Engineer: The surface this nanobody covers is a mostly helical patch on a bacterial cysteine methyltransferase.

The target sequence is: MKTEHHSTLHQRIFDLVEAIPAGKVATYGQIGAIVGGCSGRIVGFALASLRYTEDRQVPWQRVINRQGKISLTGPDAALQRALLEDEGVRFDTEGVIDLAEFGWKT

The starting nanobody is: QVQLQESGGGLVQAGGSLRLSCAASGTDTGDHYDGWYRQAPGKQREWVAGILPSGRANYADFVKGRFTISRDNAKNTVFLQMNSLKPEDTAVYYCNRRPVNRRGGLGPWGKGTQVTVSS

Computed backbone of the complex, before any changes:
Amino acid sequence: MKTEHHSTLHQRIFDLVEAIPAGKVATYGQIGAIVGGCSGRIVGFALASLRYTEDRQVPWQRVINRQGKISLTGPDAALQRALLEDEGVRFDTEGVIDLAEFGWKT
Amino acid sequence: QVQLQESGGGLVQAGGSLRLSCAASGTDTGDHYDGWYRQAPGKQREWVAGILPSGRANYADFVKGRFTISRDNAKNTVFLQMNSLKPEDTAVYYCNRRPVNRRGGLGPWGKGTQVTVSS
Repeated sequence: MKTEHHSTLHQRIFDLVEAIPAGKVATYGQIGAIVGGCSGRIVGFALASLRYTEDRQVPWQRVINRQGKISLTGPDAALQRALLEDEGVRFDTEGVIDLAEFGWKT
Repeated sequence: QVQLQESGGGLVQAGGSLRLSCAASGTDTGDHYDGWYRQAPGKQREWVAGILPSGRANYADFVKGRFTISRDNAKNTVFLQMNSLKPEDTAVYYCNRRPVNRRGGLGPWGKGTQVTVSS
């Protein structure tokens, strides 16, 4: 259960992402719409800032683009895929996650 | 603090095999993702394979089943078995470890181990 209080935009994004269950994914746009007052791009920026945060366990891997794909490249993309597969999320041969099956239904 | 050391490279004919090792020393009890990367002259370093503590592995598309990553948790060592080697696999191979709970976080790169595949 998350404690609600007046927090920064980034903190509200992190709080919502932490609520995504293991084995489910959400899009950047979906997170932005629920948080309110921010775009999917701002969600992406907030998650990127986690590289500077050592104390918070945000399941950043559970956020993907609207096409059901990992938008990152290089080592971050590789880790994101491995973490999602370890949670039971499947990718098709084009690297697409079926959002009807794995999309988070709030 | 974890230190990683690569070994097992060498010169091999096309079609041959090599087994790379990545020995980790120091204390690291957090969840991490261990990976193999390679860099050929004039090219950017590229991810080859990675493995989670659970044993789940994933591979770059160019591997096409030729390489297998594995780990021996008792020895704190990660391996890359490379079979059916091709000249285009020639590169310096590096291992690196990163925490799973954030983006980024690759440690400093070591010297790597040279793999040279001759035709």

Numbering each chain sequentially, without an antibody scheme, what meets what?

Analyst: The binder's CDR1 and CDR2 lie along the target helix bearing Ala78, Leu79, Ala82, Leu83 and Asp86, while CDR3 reaches toward Leu50, Trp60 and Asp76. Every structure and binding effect here is a computed prediction, not an experimental measurement.

Engineer: True or false: phenylalanine in place of the binder's Leu52, with histidine in place of Gly104, strengthens binding.

Analyst: False; predicted binding weakens. Phe52 still meets the target's Ala82 and Leu83, and His104 adds contact with Ala48 and Arg51. But the binder's Ser54 and Asn101 lose hydrogen bonds to Asp86 and Gln57. Added bulk may displace the loops, though either substitution could be responsible.

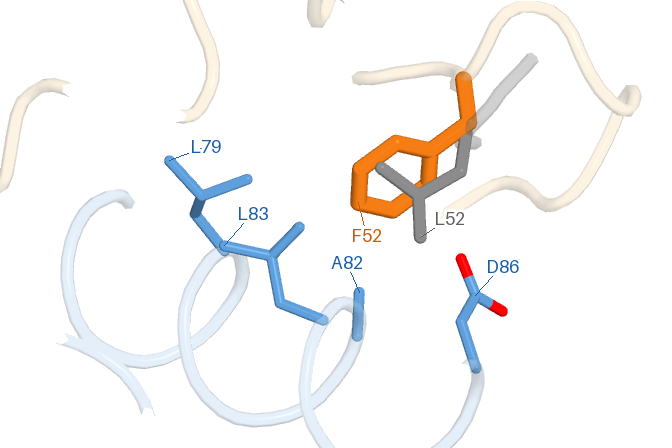
Phenylalanine in place of Leu52 near Ala82 and Leu83, with the old side chain gray, the new one orange and target residues blue. Here and below, any dashes link polar atoms that lie close in one sampled model; the text counts only contacts that most of the models share.

Engineer: Would you keep or drop threonine in place of the binder's Val100?

Analyst: Keep it; predicted binding improves, making this the parent sequence. Threonine retains the backbone hydrogen bond to the target's Trp60 and contact with Leu83, but leaves Leu79. The binder's Arg103 gains a hydrogen bond to Tyr28. A similarly shaped, more polar side chain may suit this spot.

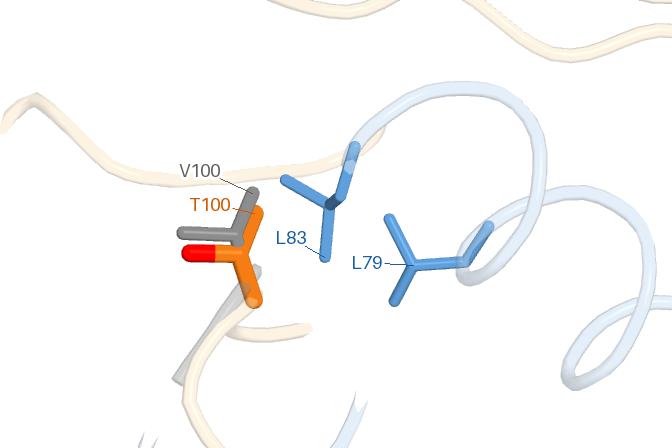
Threonine in place of Val100, beside the target's Leu79 and Leu83.

Engineer: If the parent sequence acquires tyrosine in place of Leu52 and isoleucine in place of Arg102, which way does binding move?

Analyst: Sharply downward, as predicted, so the parent stays. Leu52 rests against the target's Ala82 and Leu83, and Arg102 against Leu50 and Arg51. The variant has no reliable modelled placement, so contacts cannot identify the cause.

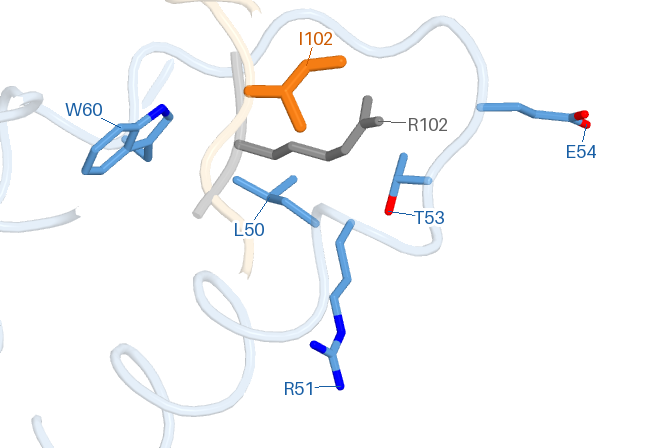
Isoleucine in place of Arg102, with the target's Leu50, Arg51 and Trp60.

Engineer: Does tryptophan in place of the binder's Leu52, with isoleucine in place of Pro99, strengthen binding?

Analyst: No, predicted binding is far weaker, and again the complex cannot be modelled with confidence. Tryptophan may be too large against the helix. Alternatively, Pro99, which only grazes the target's Leu79, may be needed to shape CDR3.

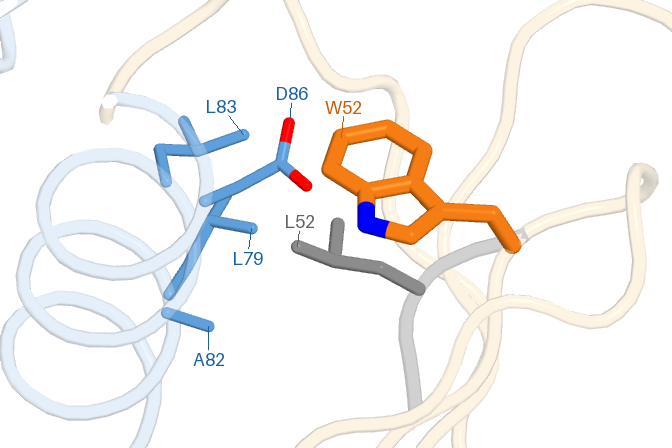
Tryptophan in place of Leu52, near the target's Ala82 and Leu83.

Engineer: Is the nanobody a worse binder with glutamine in place of Asn58?

Analyst: No, it is predicted to bind about the same, and the parent stays. The longer side chain keeps the target's Ala78 and reaches Ala82, without evident benefit.

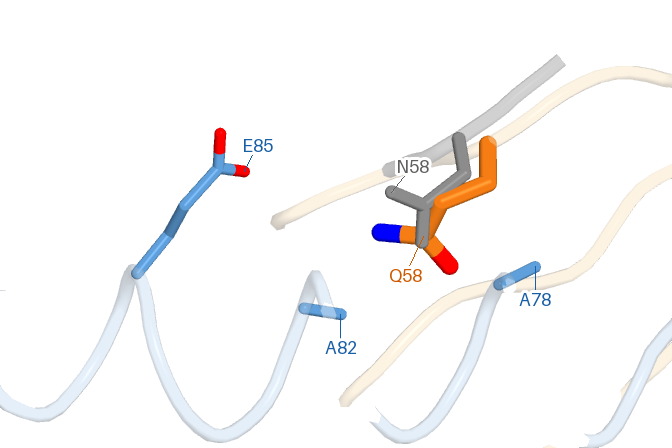
Glutamine in place of Asn58, with the target's Ala78, Ala82 and Glu85.

Engineer: True or false: lysine in place of the binder's Leu52 strengthens binding.

Analyst: False; computed binding is far weaker. Lysine keeps the target's Ala82 and Leu83 and even forms a salt bridge with Asp86, while the binder's Arg103 loses its bond to Tyr28. Placing a charge against this nonpolar patch probably costs more than the bridge repays.

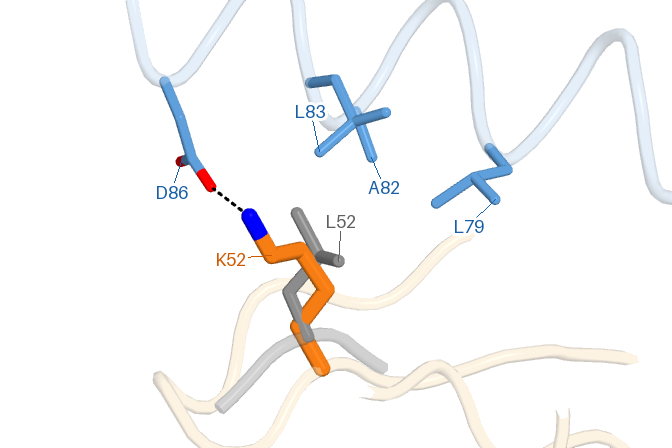
Lysine in place of Leu52, with the target's Ala82, Leu83 and Asp86.

Engineer: Keep or drop phenylalanine in place of the binder's Tyr33, together with tyrosine in place of Arg102?

Analyst: Keep both as the new parent sequence; predicted binding improves. Phe33 adds the target's Ala78 to the existing Leu79 contact. Tyr102 retains Leu50 and Arg51, and the binder's Gly104 gains a backbone hydrogen bond to Arg51. Shedding a hydroxyl near nonpolar residues and a positive charge near Arg51 could each help, but their shares are unknown.

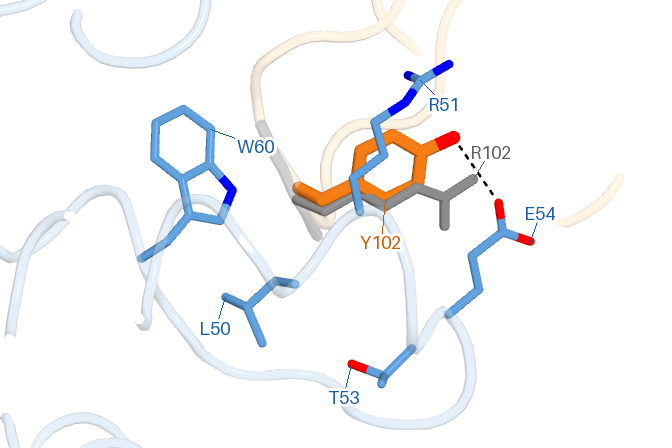
Tyrosine in place of Arg102, beside the target's Leu50 and Arg51.

Engineer: Suppose the parent sequence takes proline in place of Arg103. Where does binding go?

Analyst: Probably nowhere; the prediction is flat and the parent stays. Arginine hydrogen-bonds to the target's Tyr28 and Gly44 backbone and touches Ala48, Trp60 and Leu72. Proline keeps only Trp60. The contacts don't explain this tolerance, though a stiffer loop might compensate.

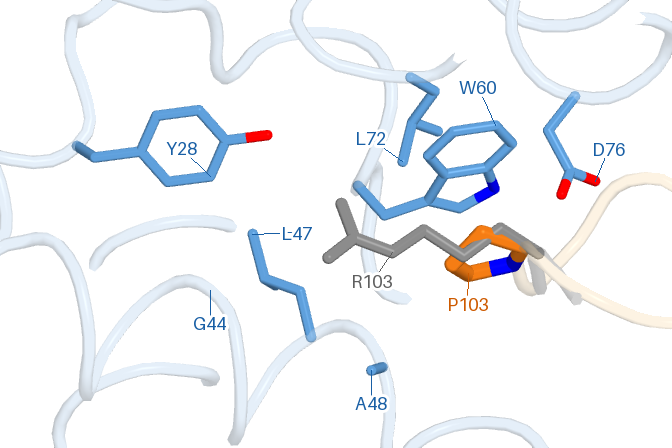
Proline in place of Arg103, with the target's Tyr28, Gly44 and Trp60.

Engineer: Does glutamine in place of Asn58 strengthen binding in the current parent sequence?

Analyst: Yes, predicted binding improves, and it carries forward. Asparagine touches only the target's Ala78, whereas glutamine now also meets Arg81 and Ala82 and hydrogen-bonds to Glu85. The same substitution was neutral earlier, so its value may depend on the intervening changes.

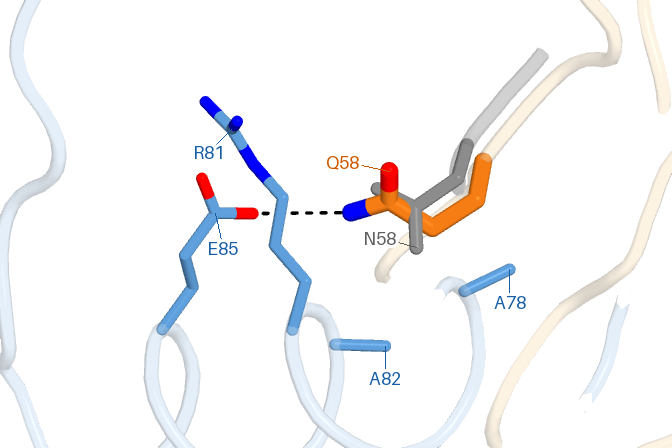
Glutamine in place of Asn58, with the target's Ala78, Arg81, Ala82 and Glu85.

Engineer: Is the binder worse with leucine in place of Phe33?

Analyst: Yes, it is predicted to bind far worse. Leucine keeps the target's Leu79 but misses Ala78, and the binder's Gln58 loses Arg81 and its bond to Glu85. The ring seems to fill space that helps seat CDR2.

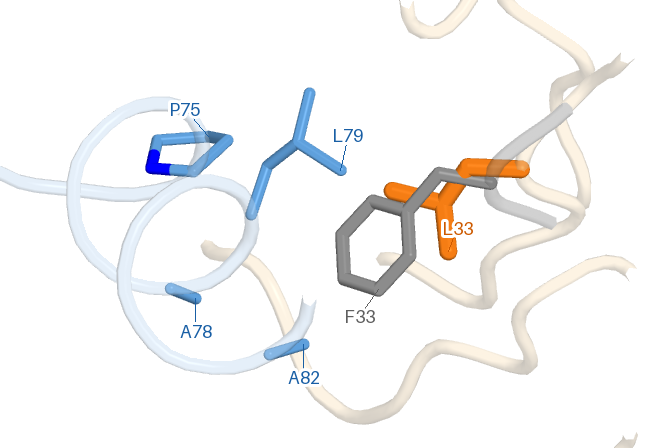
Leucine in place of Phe33, near the target's Ala78 and Leu79.

Engineer: True or false: arginine in place of the binder's Phe33 strengthens binding.

Analyst: False; predicted binding falls steeply. Arginine also keeps only the target's Leu79. Despite new CDR3 contacts, the binder's Trp47 loses Pro75 and Ala78, and Leu52 loses Leu83. A flexible, charged chain appears a poor replacement for a ring on this nonpolar face.

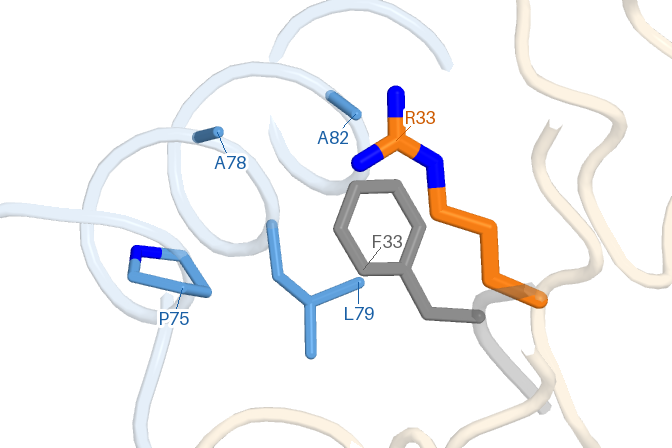
Arginine in place of Phe33, with the target's Pro75, Ala78 and Leu79.

Engineer: Keep or drop isoleucine in place of the binder's Pro53, with glutamate in place of Gln58?

Analyst: Either way; predicted binding holds level, so the parent stays. Neither residue at 53 makes lasting target contact. Glu58 gains a salt bridge to the target's Arg81, but trades the hydrogen bond to Glu85 for like-charge proximity. Those effects may cancel.

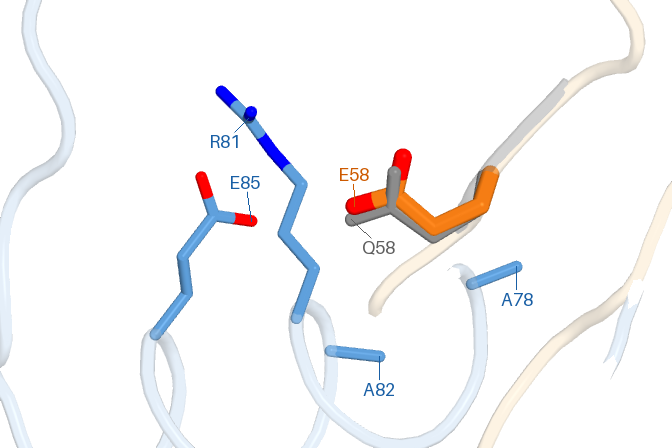
Glutamate in place of Gln58, near the target's Arg81 and Glu85.

Engineer: If the parent sequence acquires lysine in place of Arg98 and glutamate in place of Gly105, which way does binding move?

Analyst: It most likely stays flat, and neither carries forward. Lysine preserves the salt bridge to the target's Asp76 and adds Pro75 and Leu79, while Glu105 loses glycine's faint touch on Arg51. The binder's Tyr102 shifts toward Leu47, Ala48 and Trp60, apparently exchanging contacts without net gain.

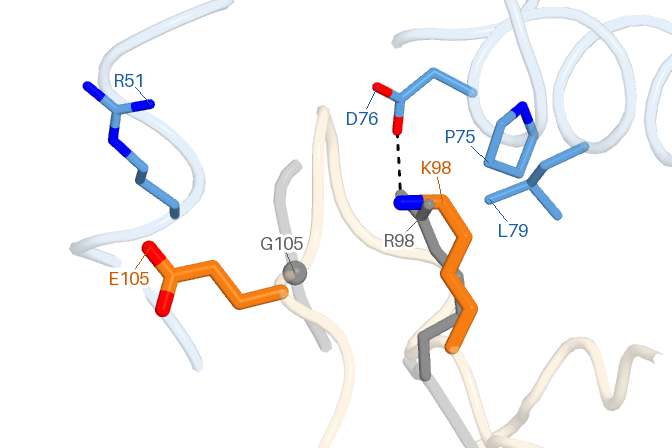
Lysine in place of Arg98 and glutamate in place of Gly105, with the target's Arg51, Pro75, Asp76 and Leu79.

Engineer: With Gln58 present, does proline in place of the binder's Arg103 strengthen binding?

Analyst: No, predicted binding stays about the same, as does the parent. Proline again keeps only the target's Trp60, suggesting that arginine's hydrogen bonds add little overall.

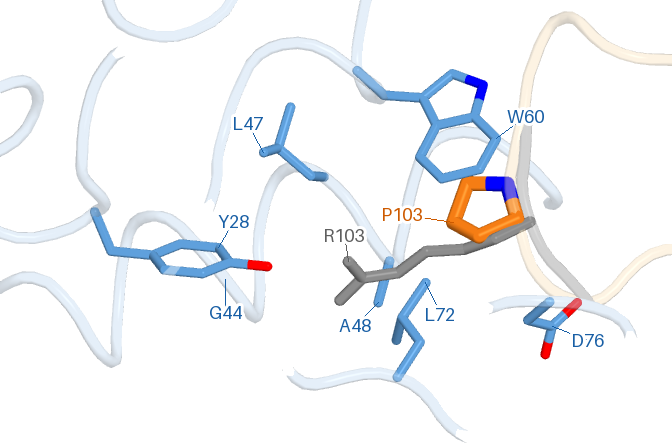
Proline in place of Arg103, near the target's Tyr28, Ala48, Trp60 and Leu72.

Engineer: Is the binder worse with glutamate in place of Pro53?

Analyst: No, computed binding is similar, so the parent stays. Neither side chain engages the target, which probably explains the tolerance. The binder's Arg56 gains a salt bridge to Glu85 without apparent benefit.

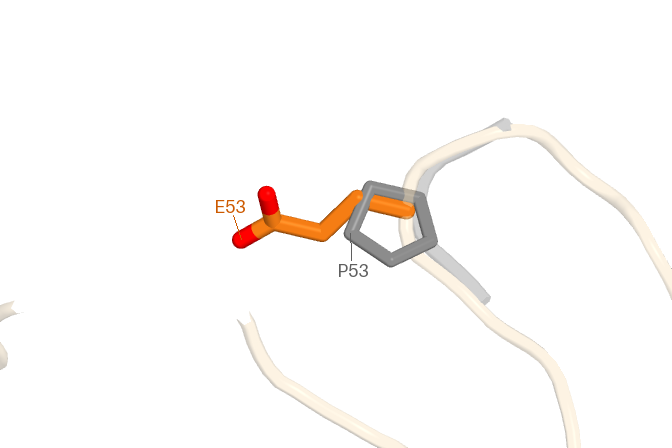
Glutamate in place of Pro53, with no target residue near enough to draw.

Engineer: True or false: tyrosine in place of the binder's Phe33, with isoleucine in place of Gly105, strengthens binding.

Analyst: False; predicted binding weakens. Tyr33 loses the target's Ala78, and Ile105, like glycine, merely brushes Arg51. The binder's Arg103 and Gly104 lose hydrogen bonds to Gly44 and Arg51. The hydroxyl, a less flexible loop, or both could be responsible.

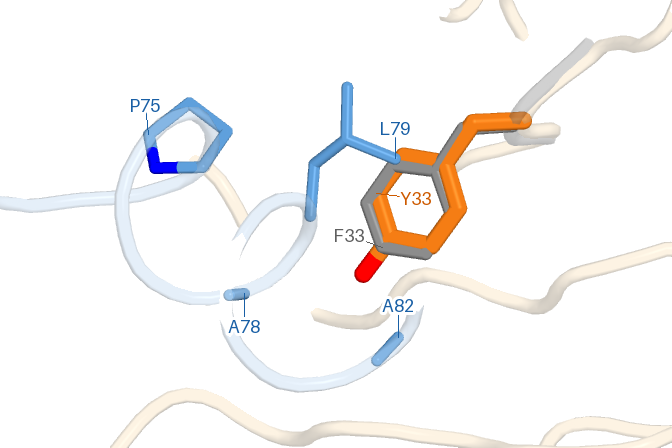
Tyrosine in place of Phe33, beside the target's Ala78 and Leu79.

Engineer: Keep or drop isoleucine in place of the binder's Ser54?

Analyst: Drop it; predicted binding suffers. Serine hydrogen-bonds to the target's Asp86, while isoleucine only skims it. That likely leaves the carboxylate short of a polar partner.

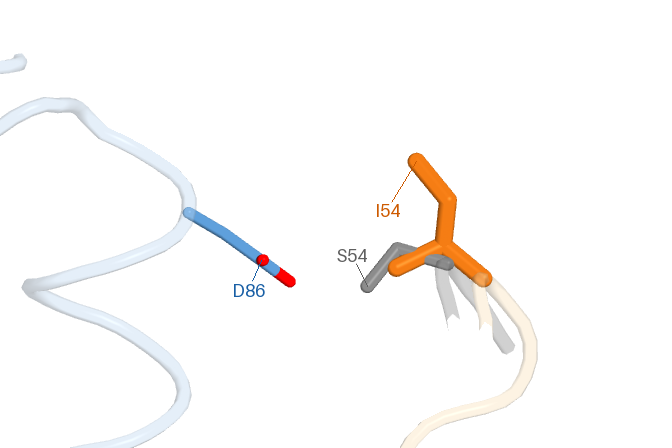
Isoleucine in place of Ser54, beside the target's Asp86.

Engineer: Which design comes out best overall?

Analyst: The one carrying Phe33, Gln58, Thr100 and Tyr102. It is predicted to bind far better than the start, with a confidently modelled interface.

Its sequence is: QVQLQESGGGLVQAGGSLRLSCAASGTDTGDHFDGWYRQAPGKQREWVAGILPSGRAQYADFVKGRFTISRDNAKNTVFLQMNSLKPEDTAVYYCNRRPTNYRGGLGPWGKGTQVTVSS

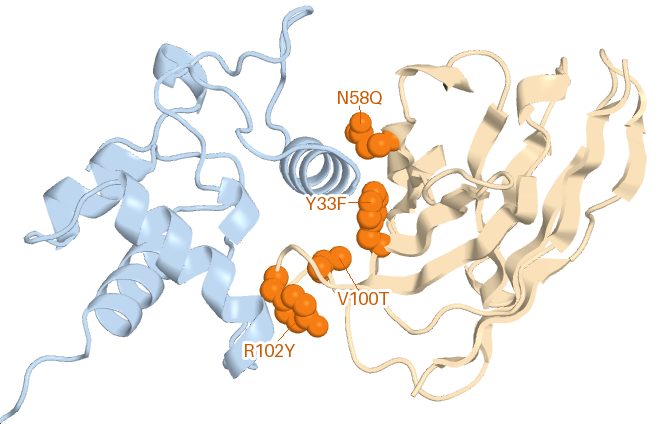
The final complex, with the target pale blue, the binder pale orange and side chains that differ from the start as orange spheres.

Engineer: So what does this target want from a binder?

Analyst: The predictions favor nonpolar cover along its helix: the binder's Phe33 over Ala78 and Leu79, Leu52 over Ala82 and Leu83, and Trp47 against Pro75 and Ala78. The nearby acidic residues suit polar partners: Ser54 and Arg56 for Asp86, Gln58 for Glu85, and a positive side chain at binder position 98 for Asp76. In CDR3 they favor Thr100 near the target's Trp60 and Leu83, and Tyr102 beside Leu50 and Arg51, although that tyrosine's gain is shared with Phe33. Binder positions 53 and 103 tolerate the replacements tried.

They disfavor leucine or arginine at binder position 33, lysine at 52 and isoleucine at 54. Aromatic rings at 52 also look risky, though they appear only in paired substitutions.